Engineer: This site on an ATP-binding protein from Siccibacter poses a mixed chemical problem. Its mostly helical surface sets leucines, methionines and a tyrosine among acidic and basic side chains, so a partner has to cover greasy patches without stranding charges. The binder is a 76-residue minibinder.

The target sequence: MSDTLHPHRMTLPSDLNSLSPLGMALRDYVAPLGVAESWIYPLDLALCEAAANVILHGYPTRRDASFEVVFSQQHNAVSVTLVDNGIPIPADKIPPAEPEETLPLDAVMIDGRGLYLIYRCVDEVRYWQSEQGNHLMLTRRLPP

The starting binder: MSARRRRFVRAADRLFRLLRGSGDRRIRRRASRSRRRARSLSMPERFLVLRRLAFVFDTKATDPFMEIREIYYEPD

Structure prediction before any mutation:
């Protein structure tokens, strides 16, 4: 079947109060798929960490800025793409370093941009720049 | 402080107490540090910290975290 969800786009102010409507929008988008909260939560966490990165680091002195969110579905995965025109994530922080030890709790919590956590929560992370701005795409595969 | 914010703070304190009761010393220390840092944060920032903790310590299905999430997403 080719019954995938149509893409959904929204724009949000560069303001931490946008994180609540963002999480609700994700849940509204995936609701027809019938996925459990245990599937949604890692994607929601990664998305909110990514959005907080844009808000706090992409636009540190501009409070009238905004960013775009694009929800989309492929056959067996959901993708959420953040588009912003702020300061890009530095190239030396992407991808984040893997801890060399067993998963130390502090390594997850030390990352000031949440990048390690984002990479741990989803199946694929892509980051690129274009004429439309910085693009961060987070992809999580649907359960079987 | 609004009623919703007070409920959020109380539910967050229950999660911190759960984590501080862990047999794992690393979990207890991290929970205490995160609680102290969270005191000065806005509600959205606090929720980011709490989600991060719930994911790292695999407590996202606990009664306190479920309550935190429900309060956070309440319409107002």
């Amino acid at each position: 079947m080719s019954d995938t969800l149509h893409p959904h786009r929204m724009t949000l102010p560069s303001d931490l109060n946008s994180l609540s409507p963002l999480g609700m929008a994700l849940r509204d988008y995936v609701a027809p798929l019938g996925v459990a909260e245990s599937w949604i939560y890692p994607l929601d966490l990664a998305l909110c960490e990514a959005a907080a990165n844009v808000i706090l680091h992409g636009y540190p002195t501009r409070r009238d800025a905004s960013f775009e969110v694009v929800f989309s579905q492929q056959h067996n995965a959901v993708s959420v793409t953040l588009v912003d025109n702020g300061i890009p994530i530095p190239a030396d922080k992407i991808p984040p370093a893997e801890p060399e030890e067993t998963l130390p709790l502090d390594a997850v919590m030390i990352d000031g941009r949440g990048l390690y956590l984002i990479y741990r929560c989803v199946d694929e992370v892509r980051y690129w720049q274009s004429e439309q701005g910085n693009h961060l795409m987070l992809t999580r595969r649907l359960p079987p | 402080m609004s009623a919703r914010r007070r409920r959020f703070v109380r539910a967050a304190d229950r999660l911190f107490r759960l984590l501080r009761g862990s047999g794992d010393r690393r979990i207890r220390r991290r929970a205490s540090r995160s609680r102290r840092r969270a005191r000065s944060l806005s509600m959205p920032e606090r929720f980011l910290v709490l989600r991060r903790l719930a994911f790292v310590f695999d407590t996202k299905a606990t009664d306190p975290f479920m309550e935190i999430r429900e309060i956070y997403y309440e319409p107002d």

Analyst: Every structure and binding change here comes from computer prediction, not laboratory measurement. Each variant is compared with the reference, the best design so far. Initially that is the starting binder, which has no reliably predicted position on the target.

Engineer: How would binding shift with arginine in place of the binder's Tyr73?

Analyst: It would likely weaken. The mutation swaps an aromatic ring in helix 4 for a flexible positive side chain, but neither design docks convincingly, so no contact explains the loss.

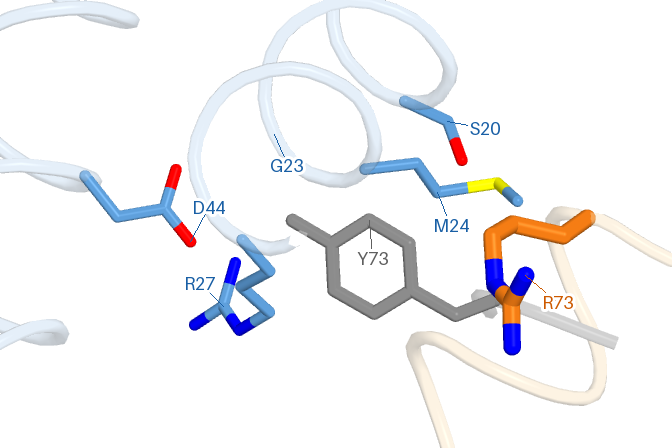
Arginine in place of Tyr73, with the old side chain gray, the new one orange, and target residues including Ser20, Arg27 and Asp44 blue. Dashes in these pictures mark polar contacts in a single prediction; the text goes by what most predictions agree on, which may be fewer bonds.

Engineer: Would tryptophan in place of Arg26, with phenylalanine in place of Arg52, hurt binding?

Analyst: Yes, it's predicted to hurt. Helices 2 and 3 each trade a charge for a ring, yet the binder's placement stays uncertain and the cause is unclear.

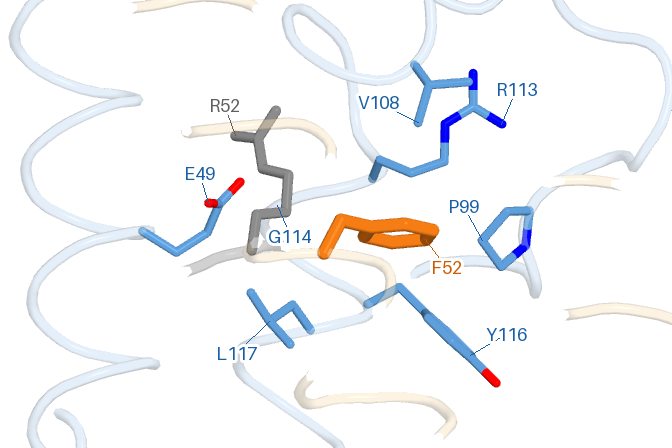
Phenylalanine in place of Arg52, shown with the target's Glu49, Val108 and Leu117.

Engineer: Is tryptophan in place of Tyr73 stronger, weaker or no change?

Analyst: No real change is expected. A larger ring seems better tolerated here than arginine, though there is still no trustworthy complex to interpret.

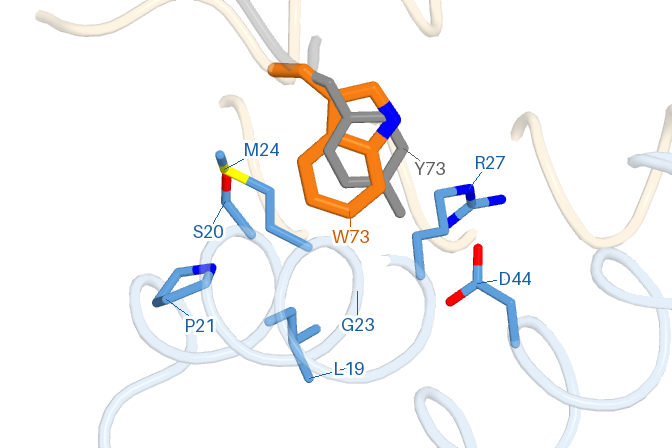
Tryptophan in place of Tyr73, shown with the target's Ser20, Met24 and Arg27.

Engineer: What happens with isoleucine in place of both Glu45 and Phe57?

Analyst: Binding would probably weaken. Helix 3 gives up an acid and an aromatic ring, but with docking unresolved, I can't say which matters.

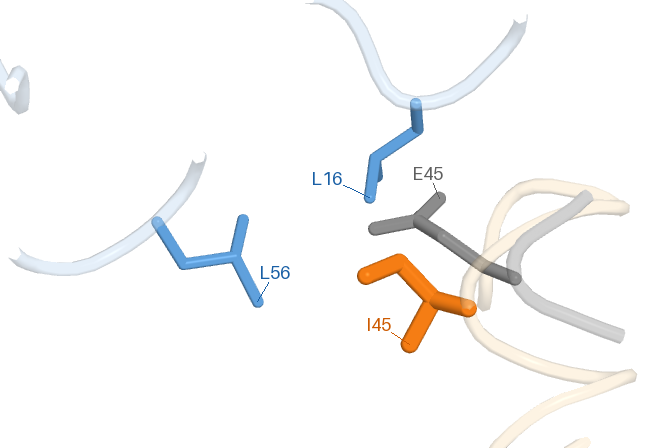
Isoleucine in place of Glu45, shown with the target's Leu16 and Leu56.

Engineer: Would leucine in place of Arg30, with alanine in place of Arg33, do harm?

Analyst: No, it should help, actually. The binder now takes a defined position, with Leu30 in helix 2 resting against the target's Leu105, while Ala33 makes no lasting contact. Removing two charges near a greasy patch plausibly helps, though their contributions can't be separated. This becomes the reference.

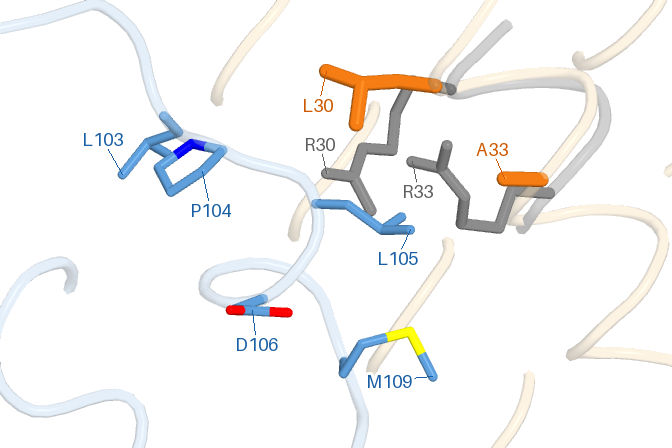
Leucine in place of Arg30 and alanine in place of Arg33, shown with the target's Leu103, Leu105 and Met109.

Engineer: How do you class glutamate in place of Lys60: stronger, weaker or unchanged?

Analyst: Unchanged, by prediction. Either side chain at this loop position lies against the target's Tyr41, which suggests that contact cares little about the sign of the charge. The reference keeps lysine.

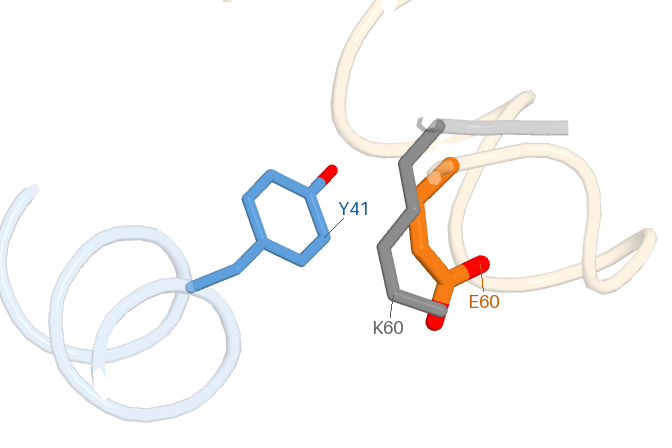
Glutamate in place of Lys60, shown with the target's Tyr41.

Engineer: How would binding respond to leucine in place of Tyr73 and asparagine in place of Asp76?

Analyst: It would likely weaken. In the reference, Tyr73 sits against the target's Ser20, and the terminal Asp76 has no consistent partner. The variant loses its defined placement altogether, so neither mutation can be singled out.

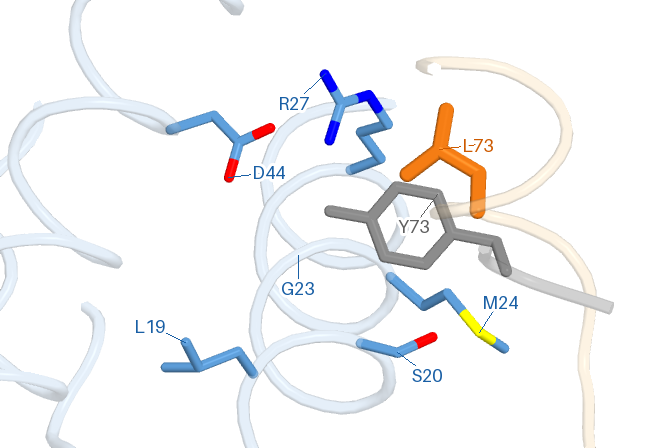
Leucine in place of Tyr73, shown with the target's Ser20, Gly23, Met24 and Arg27.

Engineer: Take lysine in place of Arg39, glutamine in place of Glu45, leucine in place of Val49 and phenylalanine in place of Tyr72. Do they hurt?

Analyst: No, likely no real effect. Position 39 stays off the interface, and Gln45 keeps glutamate's contacts with the target's Leu16 and Ile110. Leu49 only grazes the target's Val108 and Ile110, where valine leaned on the latter. Phe72 keeps the target's Ser20, hydrogen-bonding to it through the backbone, and adds its Leu19. Gains and losses may cancel, and the reference stands.

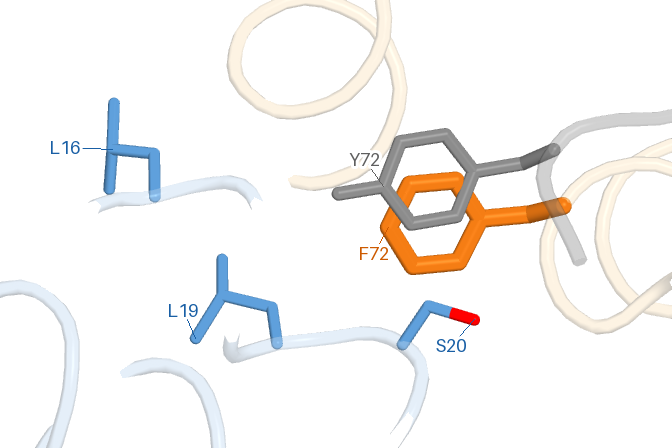
Phenylalanine in place of Tyr72, shown with the target's Leu16, Leu19 and Ser20.

Engineer: Stronger, weaker or the same with lysine in place of Arg37 and alanine in place of Lys60?

Analyst: Stronger, in the prediction. Arg37 in helix 2 only brushes the target's Met109, whereas lysine lies against its Ile110 and forms a salt bridge with its Asp111. Ala60 still meets the target's Tyr41, which gains a hydrogen bond from the backbone of the binder's Phe55. The pair shares the credit and enters the reference.

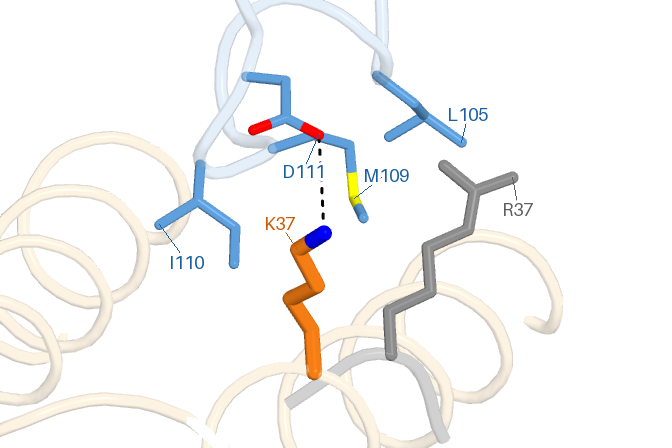
Lysine in place of Arg37, shown with the target's Met109, Ile110 and Asp111.

Engineer: What would alanine in place of Arg26 and proline in place of Leu48 do?

Analyst: They would probably weaken binding sharply. Arg26 only skims the target's Leu105, but Leu48 rests on its Cys48 and Glu49, and the variant no longer docks reliably. Proline lacks the backbone hydrogen that a helix uses, so distortion of helix 3 is a reasonable suspicion.

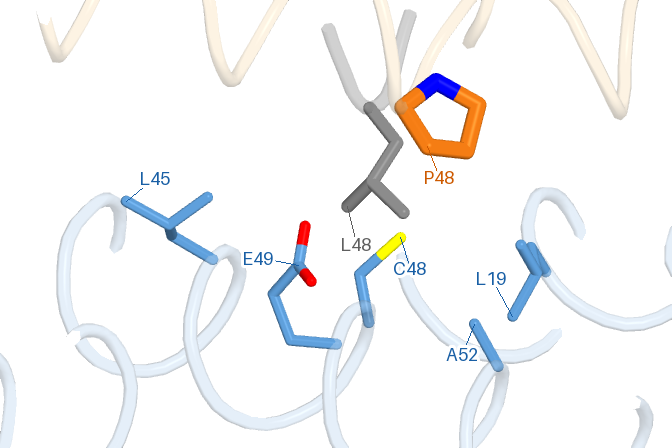
Proline in place of Leu48, shown with the target's Leu45, Cys48 and Glu49.

Engineer: Is binding hurt by glutamate in place of Arg5 together with leucine in place of Tyr73?

Analyst: Yes, the predicted loss is large. Position 5, in helix 1, has no regular target contact either way. Tyr73 covers the target's Ser20, Gly23, Met24 and Arg27 and hydrogen-bonds to that arginine, while leucine here retains only Met24. The smaller footprint may be responsible, although the charge reversal could act indirectly.

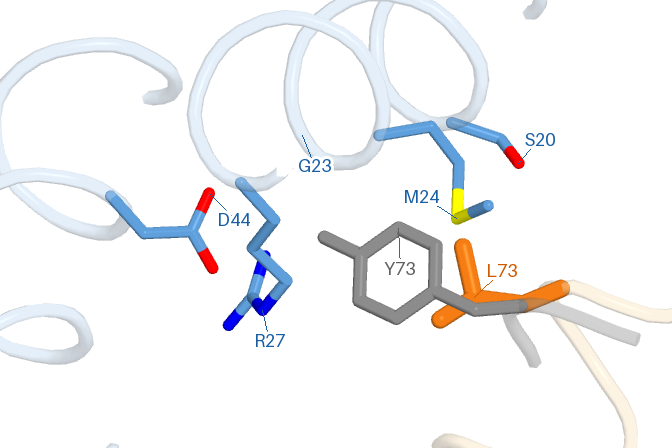
Leucine in place of Tyr73, shown with the target's Ser20, Gly23, Met24 and Arg27.

Engineer: Consider lysine in place of Arg26, arginine in place of Glu45, and glutamate in place of both Val49 and Arg69. Stronger, weaker or unchanged?

Analyst: Much weaker, as modelled. Arg69 in helix 4 forms a salt bridge with the target's Glu37, and glutamate puts like charges together there instead. Glu49 in the binder loses valine's contact with the target's Ile110. Arg45 still meets the target's Leu16, and position 26 loses only a faint contact. The repulsion is a plausible cause, but it isn't isolated.

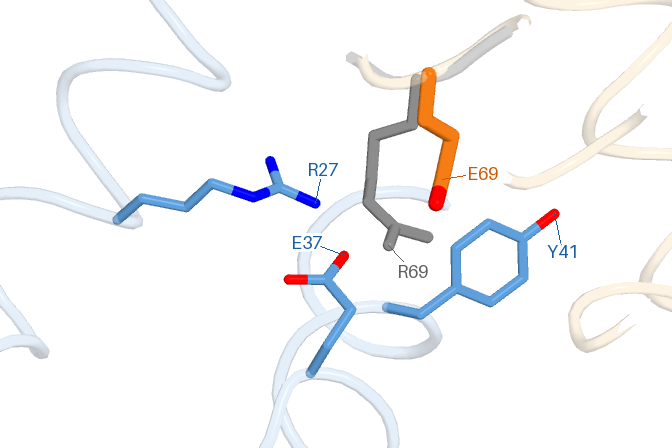
Glutamate in place of Arg69, shown with the target's Arg27, Glu37 and Tyr41.

Engineer: How would binding shift with alanine in place of Leu30 and phenylalanine in place of Leu50?

Analyst: It would likely weaken. Leu30 now nestles against the target's Val108 and Met109, while alanine makes only glancing contacts with that patch. Position 50 just grazes the target's Tyr41 with either side chain. Lost hydrophobic coverage at position 30 seems the likelier explanation.

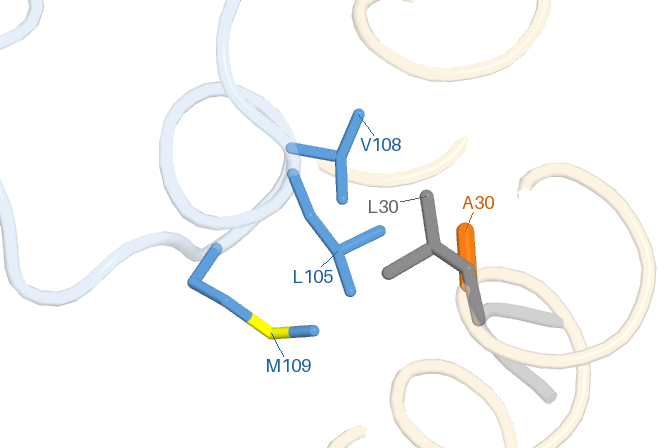
Alanine in place of Leu30, shown with the target's Leu105, Val108 and Met109.

Engineer: Would tryptophan in place of Ala54, with serine in place of Val56, be harmful?

Analyst: Yes, it's predicted to hurt badly. Ala54 lightly touches the target's Tyr41, and tryptophan finds no stable partner. Val56 sits against the target's Leu103 and Val108, which the small, polar serine hardly reaches. The binder's Leu48 also loses its contacts, suggesting that helix 3 is seated differently.

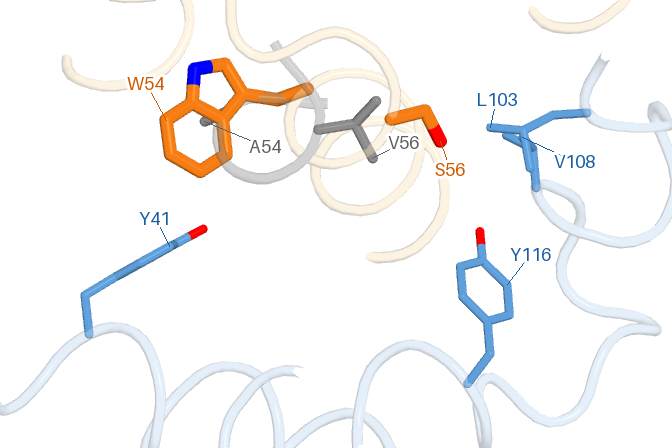
Serine in place of Val56 and tryptophan in place of Ala54, shown with the target's Tyr41, Leu103 and Val108.

Engineer: Which way does threonine in place of Glu45, with methionine in place of Leu53, go: stronger, weaker or neither?

Analyst: Far weaker, by prediction. Glu45 lies along the target's Leu16, and the shorter threonine scarcely reaches it. Position 53 moves from the target's Val108 to its Met109, and the backbone hydrogen bond from the binder's Phe55 disappears. Either mutation could be unsettling helix 3.

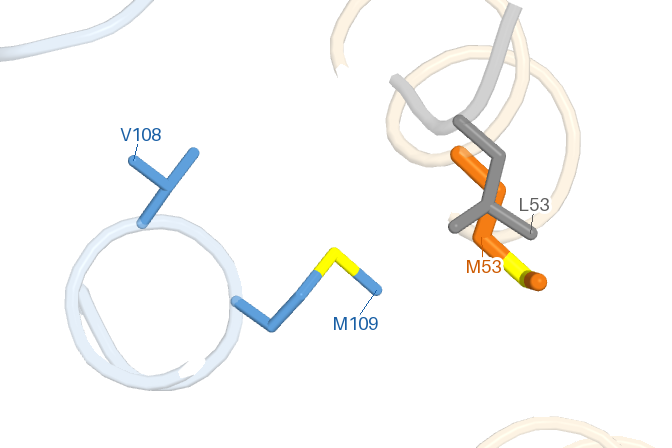
Methionine in place of Leu53, shown with the target's Val108 and Met109.

Engineer: What would serine in place of Arg51 do to binding?

Analyst: It would probably strengthen it. Arg51 in helix 3 contacts the target's Tyr41, Leu45 and Cys48 and forms a salt bridge with its Asp44. Serine keeps only the backbone hydrogen bond to that tyrosine, so the contacts don't explain the gain. Perhaps confining a long, charged side chain costs more than it returns. Ser51 joins the reference.

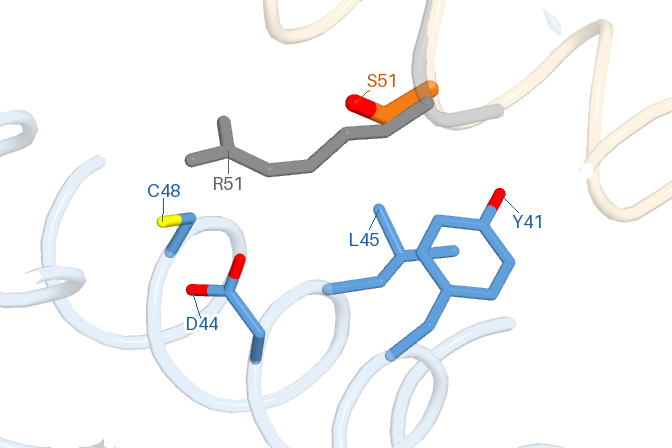
Serine in place of Arg51, shown with the target's Tyr41, Asp44, Leu45 and Cys48.

Engineer: Would tyrosine in place of Phe47 hurt?

Analyst: No, it's expected to help. Phe47 in helix 3 has no persistent target contact, while tyrosine just reaches the target's Asp44. A hydroxyl suits an acidic neighbor, though so light a contact makes that explanation tentative. Tyr47 is carried forward.

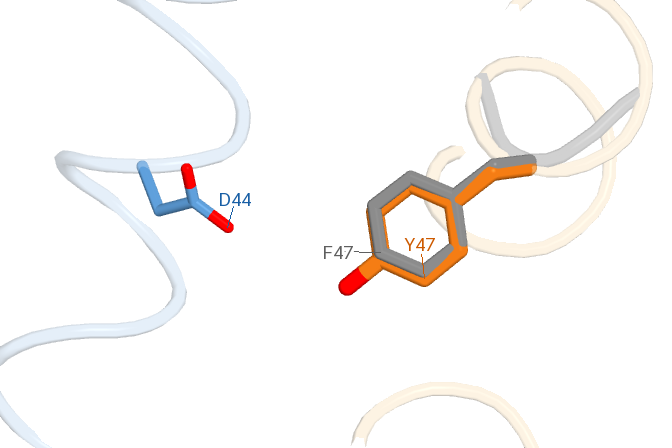
Tyrosine in place of Phe47, shown with the target's Asp44.

Engineer: Stronger, weaker or no change for lysine in place of Ala54?

Analyst: Much weaker, the prediction says. Lysine presses against the target's Tyr41, which alanine only brushes, and the binder's Ala60 loses its own contact with that ring. Since the tryptophan variant also fares poorly, this position probably has little room for bulk.

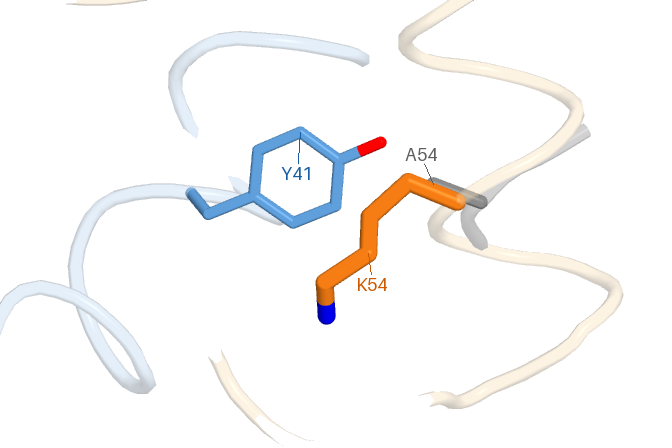
Lysine in place of Ala54, shown with the target's Tyr41.

Engineer: How would binding shift with glutamine in place of Arg46, leucine in place of both Val49 and Tyr73, and phenylalanine in place of Tyr72?

Analyst: It would probably strengthen, and all four are kept. Position 46 stays off the interface, while Leu49 reaches the target's Val108, which valine does not. Phe72 adds the target's Leu19 to its Ser20 contact. Leu73 gives up the target's Ser20 and a hydrogen bond to its Asp44, but still covers its Gly23, Met24 and Arg27. The binder's Tyr47 now hydrogen-bonds to that aspartate, perhaps compensating. Three of these mutations also appear in neutral or weaker variants, so their value seems to depend on context.

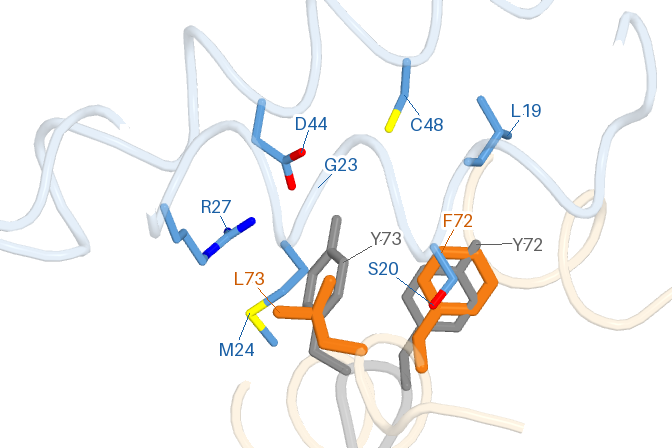
Leucine in place of Tyr73 and phenylalanine in place of Tyr72, shown with the target's Leu19, Ser20, Met24, Arg27 and Asp44.

Engineer: Which design is best overall?

Analyst: That last variant, which has a confidently modelled interface and is predicted to bind far better than the start.

Its sequence: MSARRRRFVRAADRLFRLLRGSGDRRIRRLASASRRKARSLSMPEQYLLLSRLAFVFDTAATDPFMEIREIFLEPD

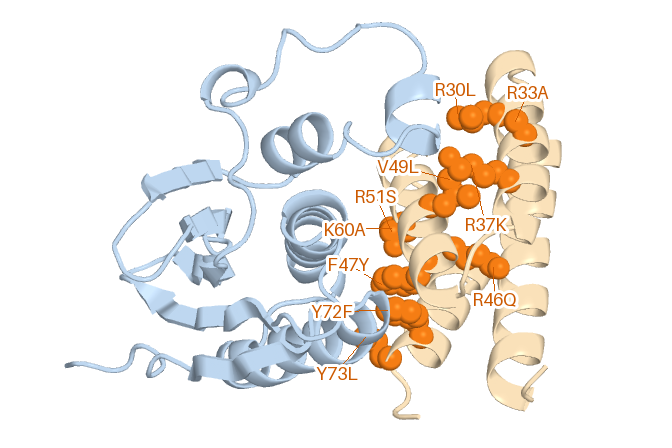
The whole final complex, with the target pale blue, the binder pale orange, and side chains that differ from the start as orange spheres.

Engineer: So what does this target want from a binder?

Analyst: The predictions favor hydrophobic coverage from three helices. The binder's Leu30 covers the target's Leu105, Val108 and Met109, with Leu49, Leu53 and Val56 converging on the same valine. The binder's Phe55 lies among the target's Tyr41, Leu45 and Leu117, and its Leu48 meets the target's Cys48. In helix 4, Phe72 and Leu73 cover the target's helix from Leu19 to Arg27.

They also favor matched polar partners. The binder's Arg52 and Arg69 pair with the target's Glu49 and Glu37, its Tyr47 hydrogen-bonds to the target's Asp44, and its Lys37 bonds to the backbone of the target's Met109. Beside the target's Tyr41, small side chains are preferred at binder positions 51 and 54.

The clearest thing to avoid is lysine, and probably any bulk, at position 54. On evidence from combined mutations, the predictions also disfavor proline at 48, an acid at 69, and shorter side chains at 45 or smaller ones at 30 and 56.